# Antibody variants against a Fervidicola ferrireducens protein

Our target is the copper amine oxidase-like N-terminal domain-containing protein from Fervidicola ferrireducens.

Target sequence: MGSQSARVKGKNITLPVSPMIVNKRAMIPVRLAGEALGLDVKWDSKNRMLAVSRESVSAVLKLNSPFMVKSPGGWVDLGVGPALKGGILFVPANFFKEMGFNVRWDSKLKTIEIF

Starting antibody Fv, numbered sequentially along each chain: VH: QVQLQQSDAELVKPGASVKISCKASGYFFRYLKLHWVKQKPEQGLEWIGYINQFSDKIKYNEKFKGKATLTADKSSSTAYMQLNSLTSEDSAVYFCKMDGPDYWGQGTTLTVSS VL: DIVMTQSQKFMSTSLGNRVSVTCKASQNINKALAWFQQKPGQSPKTLIYSASSRSSGVPDRFTGSGSGTDFTLTINNVQSEDLAEYFCQQYYKSPYTFGGGTKLEIK

Every structure and binding change we discuss is a computational prediction, not an experimental observation.

## 1. Light-chain Y92V and S94D

Our starting design is the reference. In its light-chain CDR-L3, Y92 grazes target E55 and S94 makes a backbone hydrogen bond to it. Introducing Y92V and S94D is predicted to disfavor binding. The variant cannot be placed reliably, but a new carboxylate beside E55 could well be repelled.

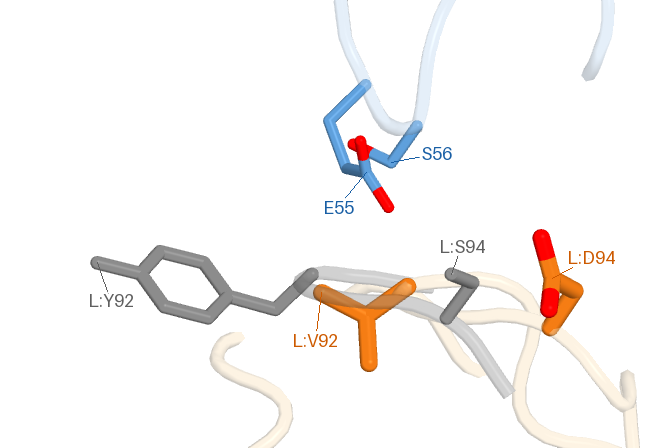
Light-chain Y92V and S94D near target E55 and S56, with old side chains gray, new ones orange and target residues blue. Dashes in these pictures mark polar contacts in a single prediction; only those that persist from model to model count as bonds in the text.

## 2. Heavy-chain D102E and light-chain Y91W

Heavy-chain D102 brushes target G73, while light-chain Y91 rests against target S56 and P72. After D102E and Y91W, we expect affinity on a par with the reference. E102 finds no lasting partner, W91 keeps only P72, and heavy-chain G100 loses its backbone hydrogen bond to target S71. The larger ring seems to add nothing.

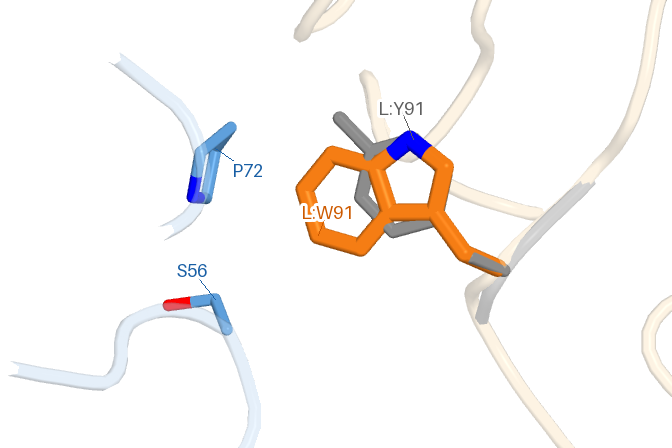
Light-chain Y91W with target S56 and P72, the old binder overlaid on the new pose.

## 3. Heavy-chain Y31N and light-chain Y96T

Heavy-chain Y31, in CDR-H1, hydrogen-bonds to target D44 and N47 and lies against D44, M49 and V60. Light-chain Y96 touches target E55. Per the model, Y31N with Y96T probably impairs recognition severely. No dependable pose emerges. Two rings give way to small polar groups, which presumably cover much less surface.

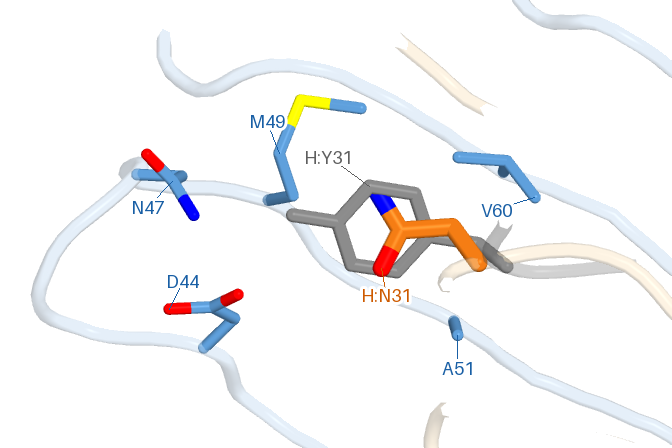
Heavy-chain Y31N overlaid on the earlier pose, with target D44, N47, M49, A51 and V60.

## 4. Heavy-chain Y31E and light-chain A32V

Here Y31E replaces that same heavy-chain tyrosine, and A32V replaces a light-chain residue that skims target S56. This variant is predicted to reduce affinity sharply. Its placement is uncertain, but glutamate would bring negative charge toward target D44 and suit the nonpolar M49 and V60 poorly.

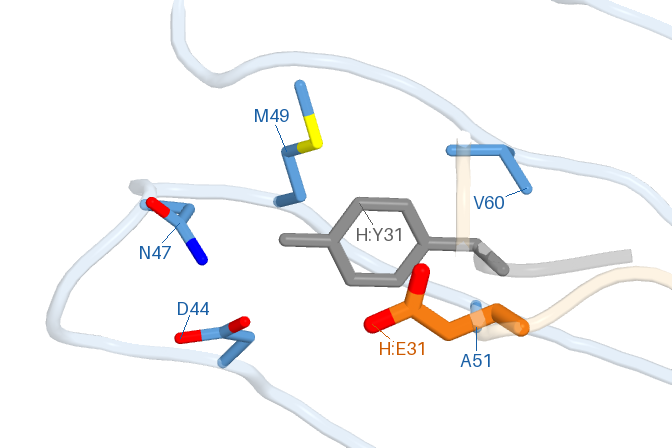
Heavy-chain Y31E with target D44, N47, M49, A51 and V60.

## 5. Heavy-chain K57H and D102S

Heavy-chain K57, in CDR-H2, forms a salt bridge with target D40 but also sits near the like-charged target K42. Heavy-chain D102 just reaches target G73. With K57H and D102S, the antibody is expected to bind about as before. Neither new residue holds a contact. Perhaps losing the attraction and the repulsion together evens out.

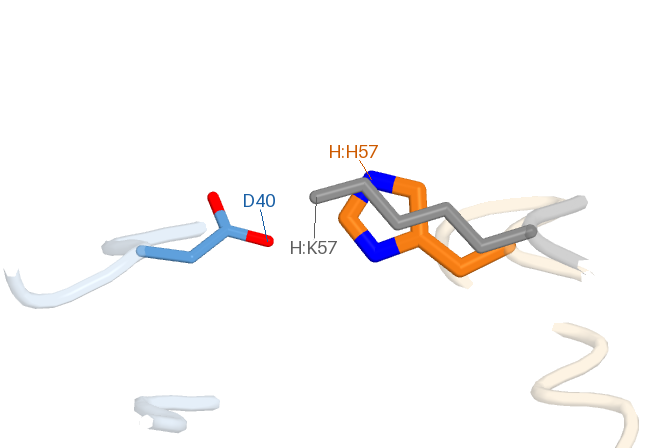
Heavy-chain K57H with target D40.

## 6. Heavy-chain F54D and light-chain Y49W

Heavy-chain F54 lies across target K42, D44 and A51, and light-chain framework residue Y49 meets target P72 and G73. Combining F54D with Y49W disfavors binding in the model. We get no trustworthy pose. Aspartate would remove a ring and place a like charge near target D44, though the bulky tryptophan may also contribute.

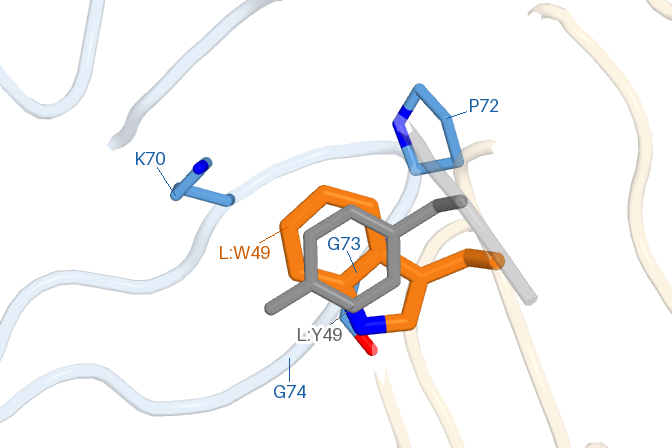
Light-chain Y49W with target K70, P72, G73 and G74.

## 7. Heavy-chain Y31N and K57E

Now Y31N removes the heavy-chain ring beside target D44 and M49, while K57E reverses the charge paired with target D40. We expect a large loss in affinity relative to the reference. The pose is unresolved. E57 might repel D40, but Y31N has now fared badly with different partners, which casts suspicion on it.

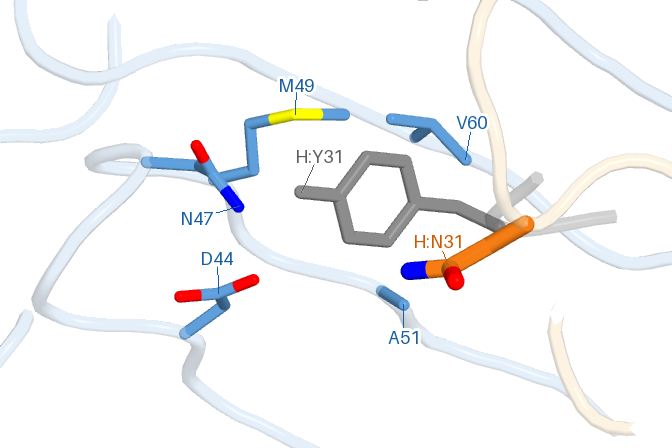
Heavy-chain Y31N with target D44, N47, M49, A51 and V60.

## 8. Heavy-chain Y31T and light-chain K93Y

Next, Y31T puts threonine in place of the heavy-chain tyrosine covering target M49 and V60, and K93Y replaces a light-chain lysine that grazes target E55. Per the model, recognition probably suffers greatly. Without a reliable structure, we can only infer that threonine is too short to reach both the nonpolar patch and the tyrosine's hydrogen-bond partners.

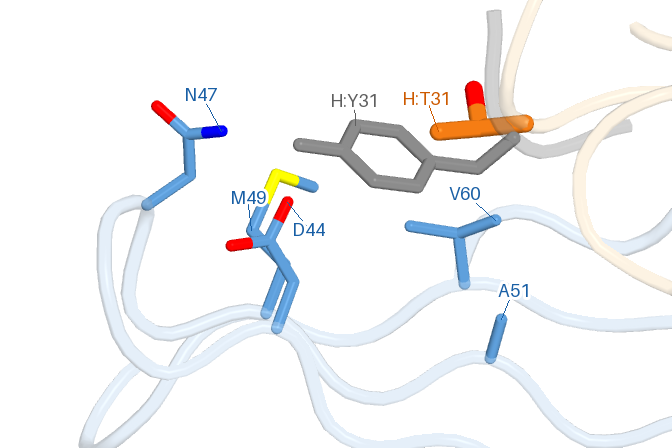
Heavy-chain Y31T with target D44, N47, M49, A51 and V60.

## 9. Heavy-chain D99G and light-chain S94T

Heavy-chain D99, in CDR-H3, hydrogen-bonds to target S71 through backbone and side chain, and light-chain S94 bonds to target E55. The D99G and S94T variant is predicted to be affinity-neutral. G99 keeps the backbone bond, heavy-chain L32 gains contact with S71, and T94 only brushes E55. The aspartate side chain looks dispensable.

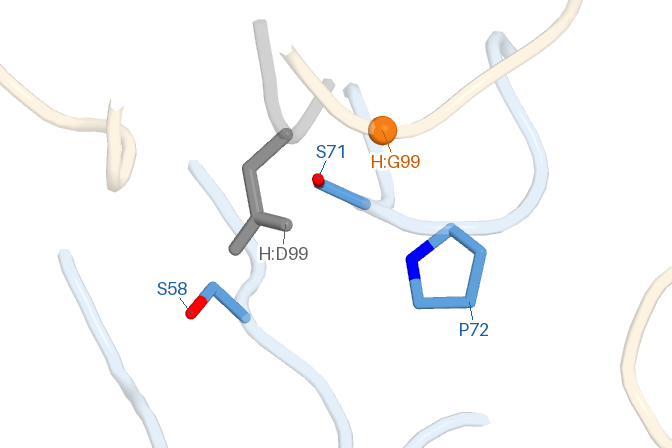
Heavy-chain D99G with target S58, S71 and P72.

## 10. Light-chain Y49S and S94F

Light-chain Y49 touches target P72 and G73, and light-chain S94 has its backbone bond to target E55. With Y49S and S94F, the antibody should bind much as before, according to the model. S49 retains P72, and F94 leans on E55 instead of bonding to it. Both positions seem to allow some latitude.

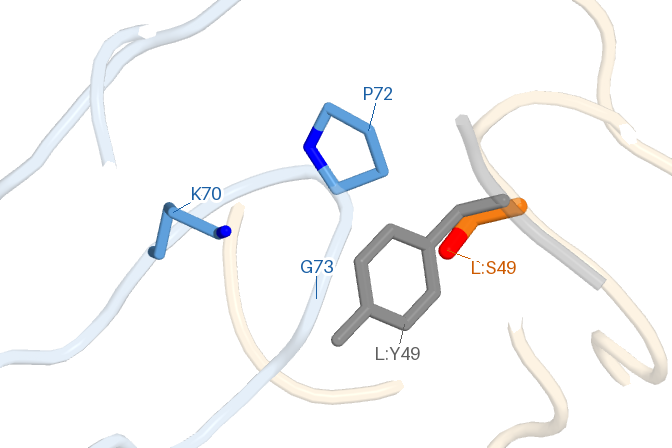
Light-chain Y49S with target K70, P72 and G73.

## 11. Heavy-chain S55F and G100P

Heavy-chain S55 touches only target K42, and heavy-chain G100 makes a backbone hydrogen bond to target S71. Introducing S55F and G100P is predicted to favor binding strongly, so this becomes our reference.

F55 spreads over two target strands, meeting D40, V41, K42, A51, V52 and S53. P100 keeps the backbone bond and adds target P72. Elsewhere in the heavy chain, Y31 reaches target A51, L32 reaches target S71, and K33 bonds to the backbone of target R54. The ring plausibly buries surface that serine left open, and proline may stiffen CDR-H3, but we cannot divide the credit.

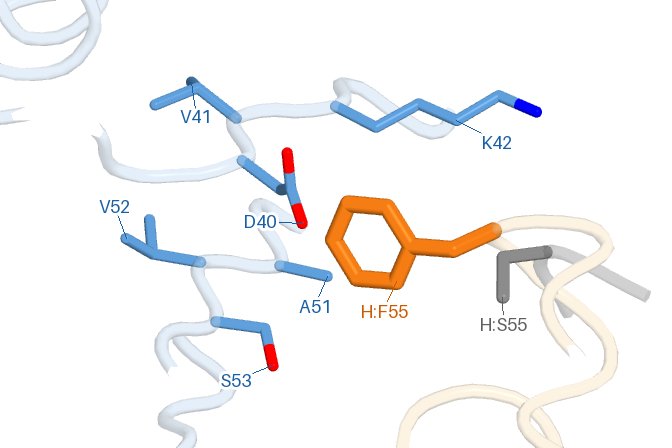
Heavy-chain S55F with target D40, V41, K42, A51, V52 and S53.

## 12. Heavy-chain Y31S and D99E

In this reference, heavy-chain Y31 bonds to target D44 and N47 and covers M49, A51 and V60, while heavy-chain D99 rests on target S71. After Y31S and D99E, predicted affinity falls far below the reference.

S31 retains only a glancing contact with V60, and heavy-chain Y27, F28 and L32 each lose some packing. E99 hydrogen-bonds to S71 and reaches target P72, yet this and other gains apparently cannot make up for the missing ring.

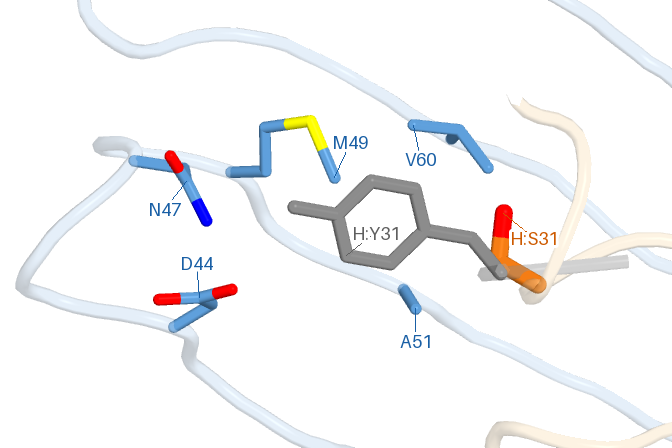
Heavy-chain Y31S with target D44, N47, M49, A51 and V60.

## 13. Heavy-chain K33L and F54L

Heavy-chain K33 hydrogen-bonds to the backbone of target R54 and E55. Heavy-chain F54 makes a backbone bond to target K42 and covers K42, W43, D44 and A51. Per the model, K33L with F54L probably damages recognition badly. No convincing pose results. Leucine lacks both lysine's hydrogen-bonding tip and phenylalanine's flat face, and either loss could matter.

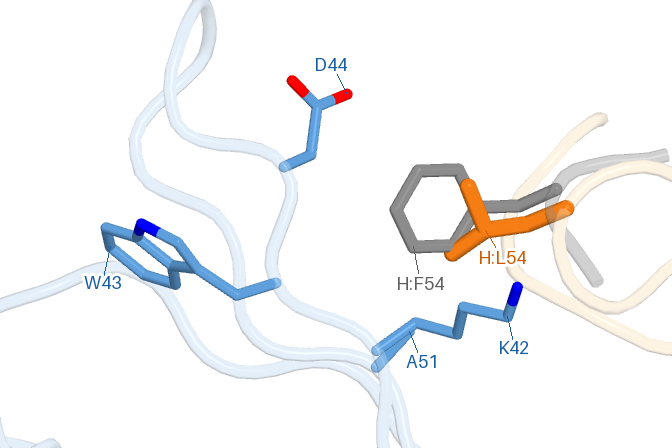
Heavy-chain F54L with target K42, W43, D44 and A51.

## 14. Heavy-chain L32M and P100D

Heavy-chain L32 contacts target V60 and S71, while heavy-chain P100 bonds to S71 and touches target P72. The L32M and P100D variant comes out affinity-neutral in the prediction. M32 leaves V60 but adds target S58, A59 and V69. D100 merely skims target K70, G73 and G74, and heavy-chain F54 loses target W43. Gains and losses may cancel.

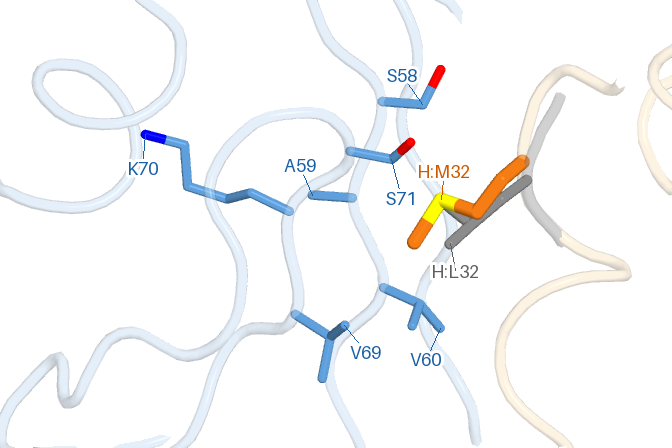
Heavy-chain L32M with target S58, A59, V60, V69, K70 and S71.

## 15. Heavy-chain L32F and light-chain S55Y

We return to heavy-chain L32, against target V60 and S71, and add light-chain S55, in CDR-L2, which has no stable contact. With L32F and S55Y, the antibody is predicted to bind more tightly, and we adopt it as the reference.

F32 keeps V60 and S71 while adding target S58, A59 and V69, and light-chain Y55 reaches target G73. Heavy-chain Y31 gives up its bond to target N47. Phenylalanine seems to fill this largely nonpolar patch more completely, though the tyrosine may share the credit.

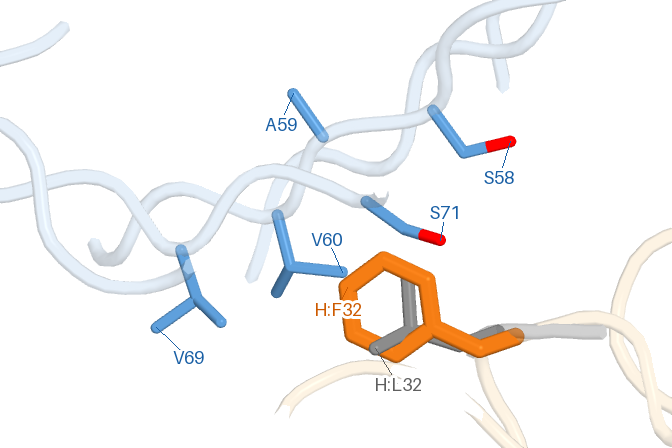
Heavy-chain L32F with target S58, A59, V60, V69 and S71.

## 16. Heavy-chain F54Y and light-chain Y55Q

Heavy-chain F54 sits on target K42, D44 and A51, and light-chain Y55 on target G73. Making F54Y and Y55Q is predicted to disfavor binding. Y54 preserves the contacts, including the backbone bond to K42, while Q55 only grazes G73. That weaker touch, or a cost of burying the new hydroxyl, could be responsible; the contacts do not settle it.

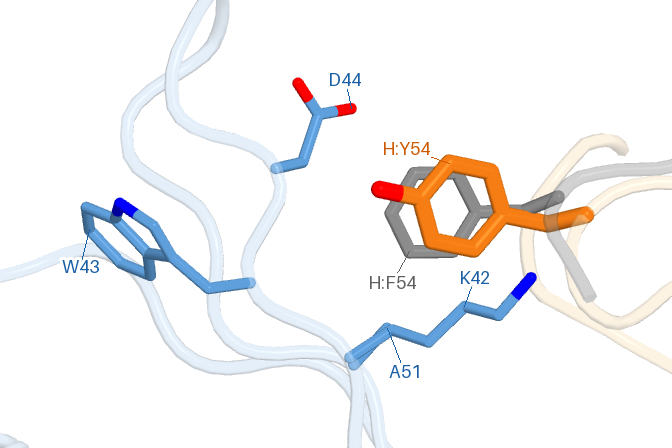
Heavy-chain F54Y with target K42, W43, D44 and A51.

## 17. Heavy-chain P100I and light-chain Y49L

Heavy-chain P100 now nestles against target V69, K70, S71 and G74, with light-chain Y49 on target P72 and G73. After P100I and Y49L, we expect lower affinity than the reference. I100 loses K70, and both L49 and light-chain Y55 are out of contact with G73. A looser fit around this target loop is a plausible cause.

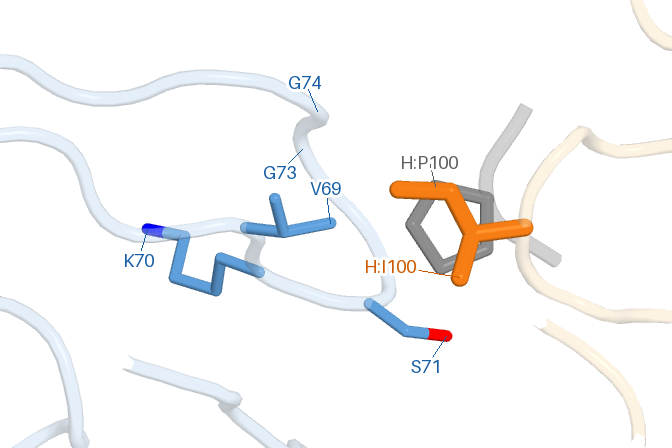
Heavy-chain P100I with target V69, K70, S71, G73 and G74.

## 18. Heavy-chain N52I and light-chain A32Y

Heavy-chain N52 has no persistent target contact, and light-chain A32, in CDR-L1, skims target S56. Per the model, N52I with A32Y probably enhances recognition, making this the reference.

Light-chain Y32 settles against S56, while I52 just brushes target S53. Heavy-chain F28, Y31 and F54 pick up target V60, A51 and W43, respectively. Broader packing may outweigh losing the heavy-chain D56 salt bridge to target K42 and the light-chain Y55 contact with target G73.

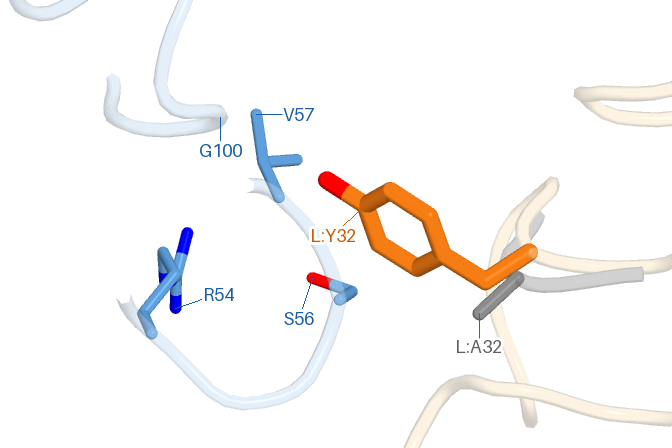
Light-chain A32Y with target R54, S56, V57 and G100.

## What this target wants

Variant 18 is our best design, predicted to bind far better than the start through a confidently modelled interface. It carries heavy-chain L32F, N52I, S55F and G100P, with light-chain A32Y and S55Y.

Final sequence: VH: QVQLQQSDAELVKPGASVKISCKASGYFFRYFKLHWVKQKPEQGLEWIGYIIQFFDKIKYNEKFKGKATLTADKSSSTAYMQLNSLTSEDSAVYFCKMDPPDYWGQGTTLTVSS VL: DIVMTQSQKFMSTSLGNRVSVTCKASQNINKYLAWFQQKPGQSPKTLIYSASSRYSGVPDRFTGSGSGTDFTLTINNVQSEDLAEYFCQQYYKSPYTFGGGTKLEIK

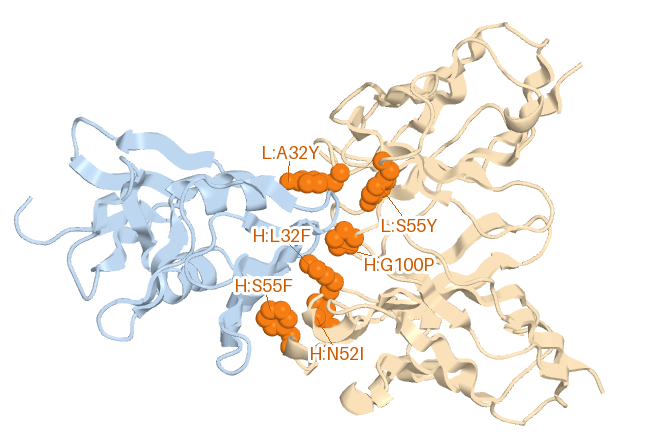
The final complex, with the target pale blue, the antibody pale orange and side chains that differ from the start as orange spheres.

Remembering that every replacement came in a pair, the predictions favor aromatic side chains across the target's strands. On the heavy chain, that means Y31 at target D44, M49 and V60; F32 at target V60 and V69; F54 at target K42 and A51; and F55 across target D40 to K42 and A51 to S53.

Around that core, they favor heavy-chain P100 and light-chain Y49 by the target loop following S71, and light-chain Y32 against target S56. Polar support comes from heavy-chain K33 bonding to the backbone of target R54 and E55, and from heavy-chain R30, K57 and K59 pairing with target D44, D40 and E55, respectively. The K57 bridge appears expendable.

Above all, the predictions argue against trading heavy-chain Y31 for a small polar or acidic residue. They also counsel keeping heavy-chain F54 and avoiding new negative charges facing target D40, D44 or E55.